Designing a minibinder against gamma-glutamylcyclotransferase

The surface this binder covers, on a gamma-glutamylcyclotransferase from Cytophagales, is built mostly from helices and loops. It offers a largely nonpolar patch of proline, methionine and threonine, along with tyrosine rings, a histidine and several negatively charged glutamates. The binder, 64 residues long, meets it with two helices.

Target sequence: MPTSATLSAHLFVYGTLLSASKHPMAHTLRQNSRLIGPGFFPGLVYDLGTYPGAVYDPSSGSHVHGEIYSVPETLLPTLDEYEGDEYVRTIVPVETATGFIDCLVYLFNQPTDSFPPIASGRYFD

Starting binder: PPPPSPAEERAARRLARRMAALIRHLLLQGNPDAAEEVAATIEWYEEQFGPDALAYVFEYLRPQ

Co-folded model of the target and the binder:
Amino acid sequence: MPTSATLSAHLFVYGTLLSASKHPMAHTLRQNSRLIGPGFFPGLVYDLGTYPGAVYDPSSGSHVHGEIYSVPETLLPTLDEYEGDEYVRTIVPVETATGFIDCLVYLFNQPTDSFPPIASGRYFD
Amino acid sequence: PPPPSPAEERAARRLARRMAALIRHLLLQGNPDAAEEVAATIEWYEEQFGPDALAYVFEYLRPQ
């Protein structure tokens, strides 16, 4: 049995919350969480203007690239409010250098047909 | 300068809602540095998006 009193979850981020971001919420995430490393999952990331939205598609030839954090579960309500109702927190198997990690991901839950996909699968690239 | 389009206003308001959520989090944590973090967040946001966009943040922070 785990002996830790603190419950943690893996969170995959792919946009303004990436570790290199100067966004204040990225700073808050870095201060409260532990960066695990890079990962990706099959899908598409779209440019929504000032932030991205990704969809998960296990049959996709494209990948969404990002980073995995270990976050305290007590941060999840704040992240839910921050991301808002345009996103759904979903469990996604994320591929890493050492295998798959089941991660929480904020996936875009609105129509994507009016937004350009980001061909590289990397928001800041 | 021309007024923002409806799409530009929707985008600005979406960002403002997200920023208000962050500010609420910082204020509720009881962290002794909370006031400084909020001030830095507001300053960053105004620098990035301007005072008109910042006004939307305060609109979403308005008490009920």

The structures and the changes in binding described here all come from computation, and none is a laboratory measurement. Each variant mutates the best design so far and is compared with it.

Variant 1. What does A21F do? Ala21, on the binder's first helix, rests against the target's Glu81 and Tyr82. Result: The mutation is predicted to weaken binding. No reliable bound structure emerges, so crowding by the much larger ring is only a plausible explanation.

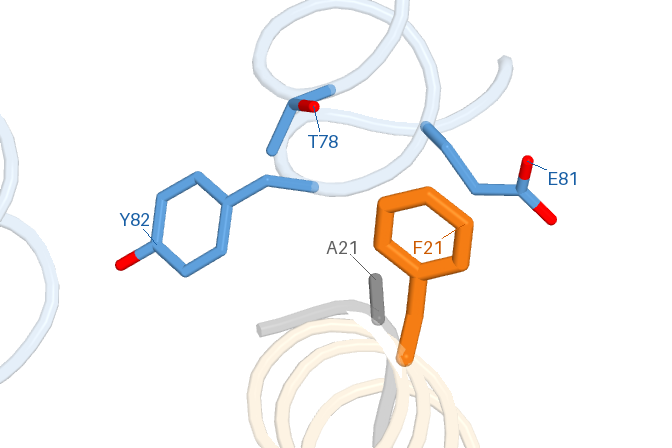
A21F beside target Thr78, Glu81 and Tyr82, with the old side chain in gray, the new one in orange and target residues in blue. Dashes in these pictures mark polar contacts in a single prediction; the text goes by what most predictions agree on, which may be fewer bonds.

Variant 2. How does L22I fare? Binder Leu22 lies on the patch formed by target Pro24, Met25 and Thr28. Result: It is disfavored by the calculation, which leaves the binder's placement uncertain. Isoleucine matches leucine in size but branches closer to the backbone, so shape probably matters here.

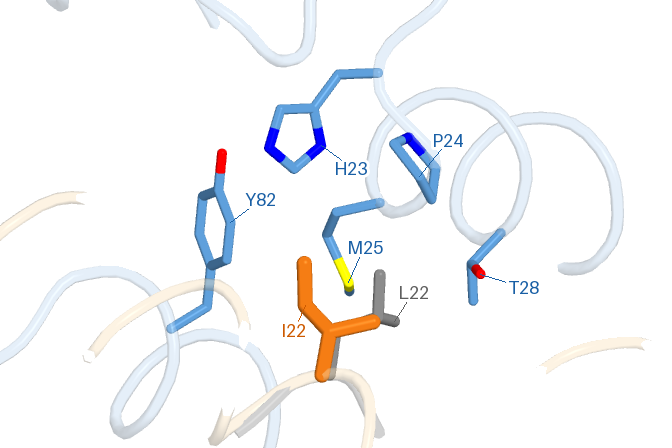
L22I with target Pro24, Met25 and Thr28.

Variant 3. What happens with L22E+W44D? Leu22 covers that same patch, while Trp44, on the binder's second helix, contacts target His23 and Pro24. Result: This variant is expected to be a weaker binder. Its contacts cannot be assigned, but placing charges against a mostly nonpolar surface is likely costly.

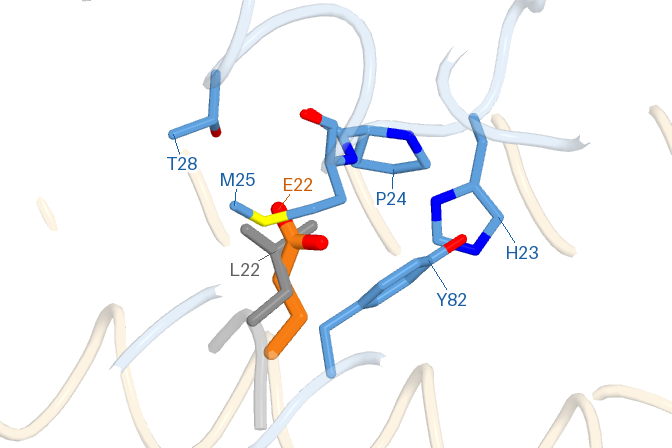
L22E with target His23, Pro24, Met25 and Thr28.

Variant 4. What about H25F+T41F? Binder His25 touches and hydrogen-bonds to target Thr78, and binder Thr41 sits against target Pro24. Result: The pair is computed to be unfavorable. There is no dependable model of the complex, and either mutation, or both, could be responsible.

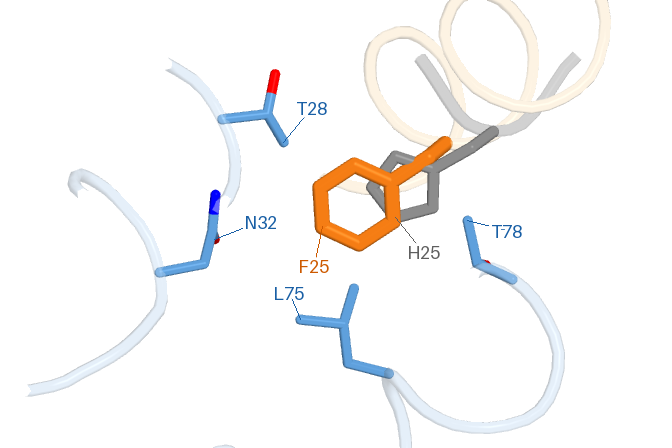
H25F with target Thr28, Asn32, Leu75 and Thr78.

Variant 5. How does R14Y+H25T compare? Binder Arg14 hydrogen-bonds to target Tyr51 and forms a salt bridge with Glu86, while binder His25 bonds to target Thr78. Result: The variant is predicted to bind more weakly, with no clear docking arrangement. Tyrosine cannot keep the salt bridge and threonine has less reach than histidine, so both may contribute.

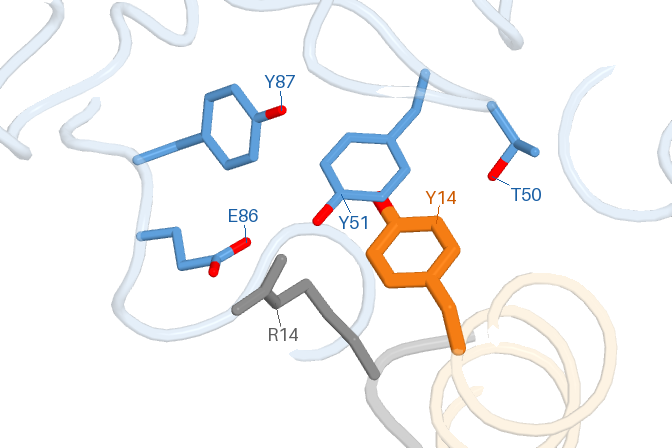
R14Y with target Thr50, Tyr51, Glu86 and Tyr87.

Variant 6. What is the effect of R24L? Binder Arg24 makes a salt bridge with target Glu81. Result: Leucine is disfavored by the calculation, and the starting design remains the best so far. The bound geometry is unresolved, though a greasy side chain may be a poor neighbor for glutamate.

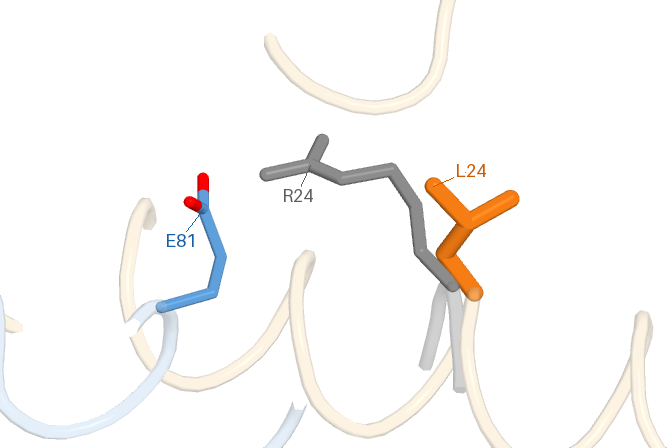
R24L beside target Glu81.

Variant 7. What does R24N+A35G do? Binder Arg24 pairs with target Glu81, whereas Ala35, on the second helix, has no consistent contact with the target. Result: The pair is predicted to strengthen binding and is carried forward. Asn24 only grazes Glu81, Gly35 makes no steady contact, and binder Arg18 loses a hydrogen bond to the backbone of target Tyr82. These contacts do not explain the gain, and neither mutation can be credited alone.

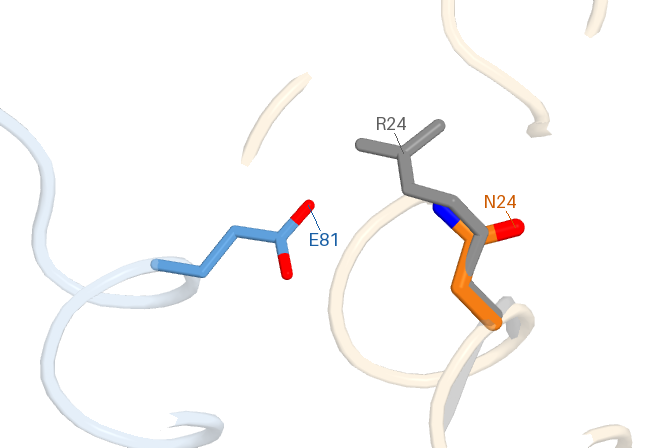
R24N beside target Glu81.

Variant 8. How does L22Y+F49L fare? Binder Leu22 covers target Pro24, Met25 and Thr28, and binder Phe49 just brushes target Thr50. Result: The variant is expected to be a much weaker binder. It cannot be placed with confidence. Tyrosine may be too bulky for position 22, although the effect of F49L is not separated.

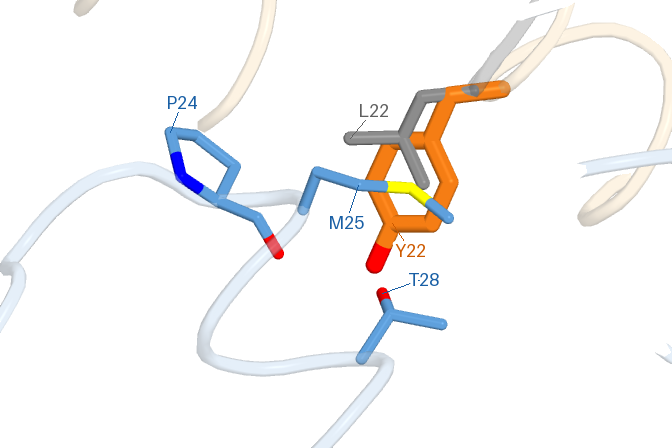
L22Y, laid onto the earlier design's pose, with target Pro24, Met25 and Thr28.

Variant 9. What comes of R18F+W44Y? Binder Arg18 lies against target Tyr51 and Tyr82 and forms a salt bridge with Glu83. Binder Trp44 meets target His23 and Pro24. Result: The combination is strongly disfavored by the calculation, and no trustworthy complex appears. Losing the charge at 18, shrinking the ring at 44, or both could account for it.

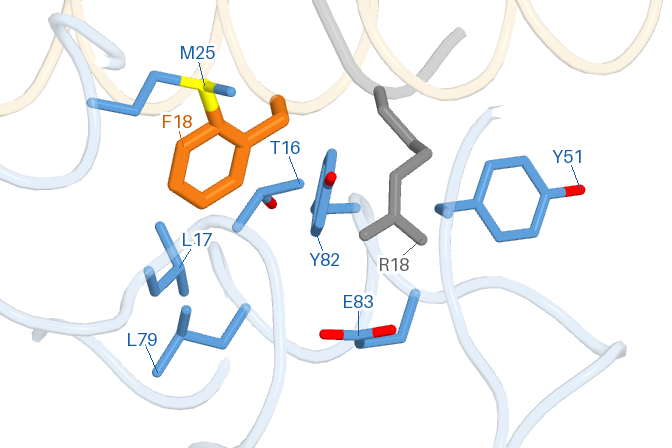
R18F with target Tyr51, Tyr82 and Glu83.

Variant 10. What happens with L15E? Binder Leu15 leans on target Thr50 and Tyr51. Result: This variant is predicted to bind much more tightly and becomes the best design so far. Glu15 hydrogen-bonds to target His23. Nearby, binder Arg14 settles against Tyr51, while Arg18 leaves that ring and regains its bond to the backbone of target Tyr82. A specific polar partner, together with the shifted arginines, seems to outweigh leucine's nonpolar contact.

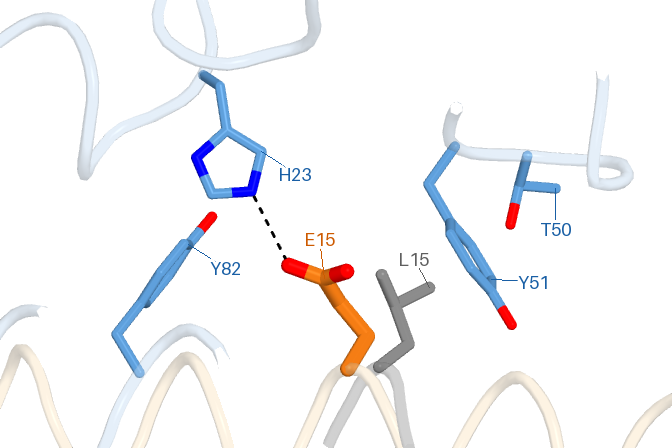
L15E with target His23, Thr50, Tyr51 and Tyr82.

Variant 11. What does H25F do by itself? Binder His25 contacts target Thr78 and hydrogen-bonds to it. Result: The mutation is computed to be favorable and is kept. Phe25 gives up the hydrogen bond but spreads across target Thr28, Leu75 and Thr78, probably burying more nonpolar surface. This casts suspicion on T41F in variant 4, though the rest of the binder has also changed since then.

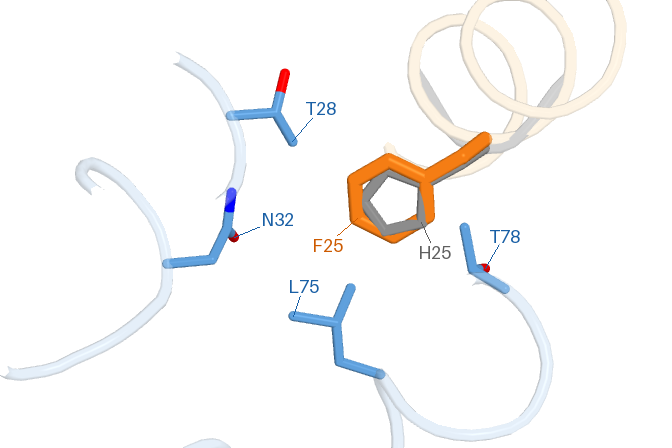
H25F among target Thr28, Asn32, Leu75 and Thr78.

Variant 12. How does F25I compare? The ring of binder Phe25 spans target Thr28, Leu75 and Thr78. Result: The change is predicted to weaken binding greatly, so Phe25 stays. Ile25 reaches only Thr78, and binder Gln29 loses a hydrogen bond to target Asn32. Being hydrophobic is apparently insufficient without the ring's breadth.

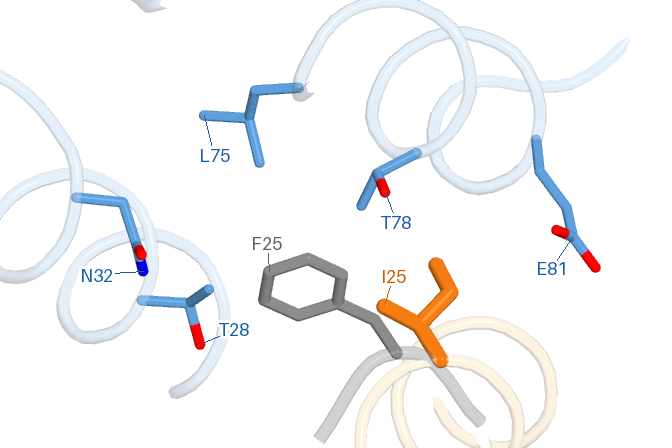
F25I with target Thr28, Asn32, Leu75 and Thr78.

Variant 13. What about A21V? The methyl group of binder Ala21 touches target Glu81 and Tyr82. Result: Valine is favored by the calculation and is carried forward. It touches the same residues, while binder Arg17 gains a hydrogen bond to the Tyr82 backbone and Arg18 loses one to that tyrosine. Considering variant 1, the site may have room for a little more bulk but not for a ring.

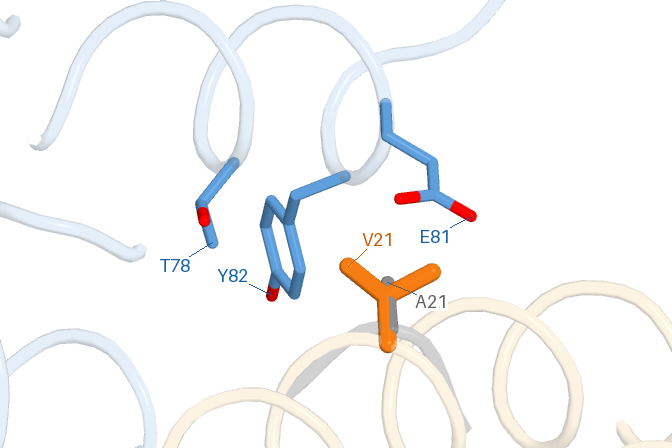
A21V with target Thr78, Glu81 and Tyr82.

Variant 14. What is the effect of L22V+W44S? Binder Leu22 contacts target Pro24, Met25 and Thr28, and binder Trp44 covers target His23 and Pro24. Result: The variant is predicted to bind more weakly. Val22 touches target Met25 and Tyr82, Ser44 keeps only Pro24, and binder Met19 now meets His23 and Pro24. That added contact presumably fails to make up for the smaller side chains.

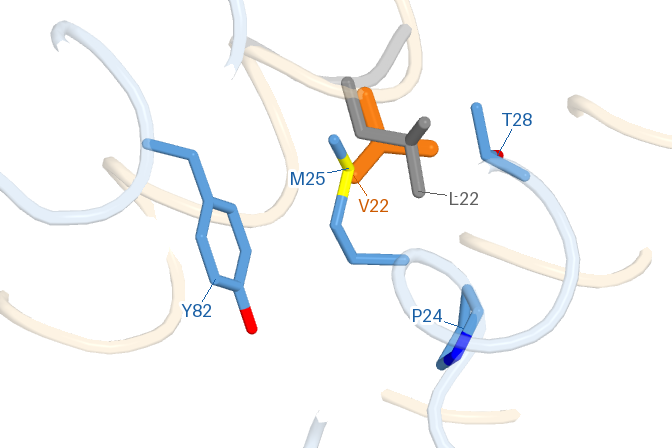
L22V with target Pro24, Met25, Thr28 and Tyr82.

Variant 15. How does L22A fare? Binder Leu22 again starts out against target Pro24, Met25 and Thr28. Result: The mutation is computed to be highly unfavorable. Ala22 hardly reaches Met25. Binder Met19 picks up Pro24, and binder Arg18 trades its salt bridge with target Glu83 for hydrogen bonds to Thr16 and Tyr82. The likeliest cause is poor coverage of the nonpolar patch, perhaps compounded by the lost charge pair.

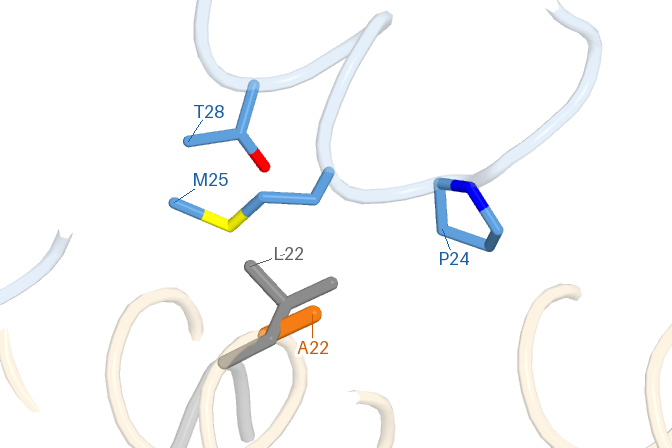
L22A with target Pro24, Met25 and Thr28.

Variant 16. What does R14H do? Binder Arg14 lies along target Tyr51, hydrogen-bonds to it and pairs with Glu86. Result: Predicted binding is about the same, and Arg14 is retained. His14 keeps only the packing against Tyr51, which suggests that arginine's polar contacts add little here, and that the lost salt bridge alone is unlikely to explain variant 5.

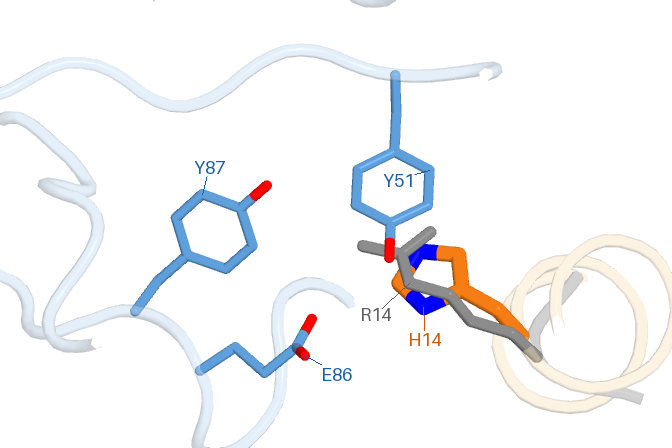
R14H with target Tyr51, Glu86 and Tyr87.

The best design overall carries L15E+A21V+R24N+H25F+A35G. It is predicted to bind much more tightly than the starting design, and its interface is modelled with confidence.

Final binder: PPPPSPAEERAARREARRMAVLINFLLLQGNPDAGEEVAATIEWYEEQFGPDALAYVFEYLRPQ

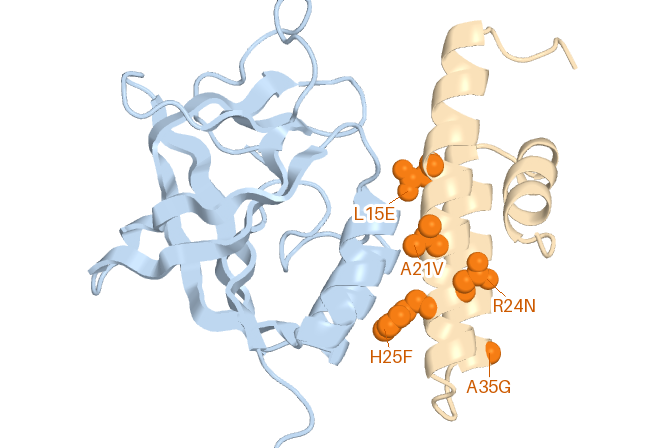
The whole final complex, with the target in pale blue, the binder in pale orange and the side chains that differ from the start as orange spheres.

So what does this target want from a binder? The predictions favor a closely fitted nonpolar face on the first helix: a compact valine at 21 against target Glu81 and Tyr82, leucine at 22 over Pro24, Met25 and Thr28, and phenylalanine at 25 across Thr28, Asn32, Leu75 and Thr78. From the binder's second helix, Thr41 and Trp44 add cover for target Pro24, though neither is tested alone.

Around that core, the predictions favor polar side chains with specific partners, above all glutamate at 15 for target His23. In the final model, binder Arg18 pairs with target Glu83, binder Arg17 and Arg18 bond to the target backbone at Tyr82, and binder Gln29 bonds to target Asn32. Position 14 accepts arginine or histidine against target Tyr51. The calculations argue against a large ring at 21, a smaller or differently branched side chain at 22, leucine at 24 and isoleucine at 25.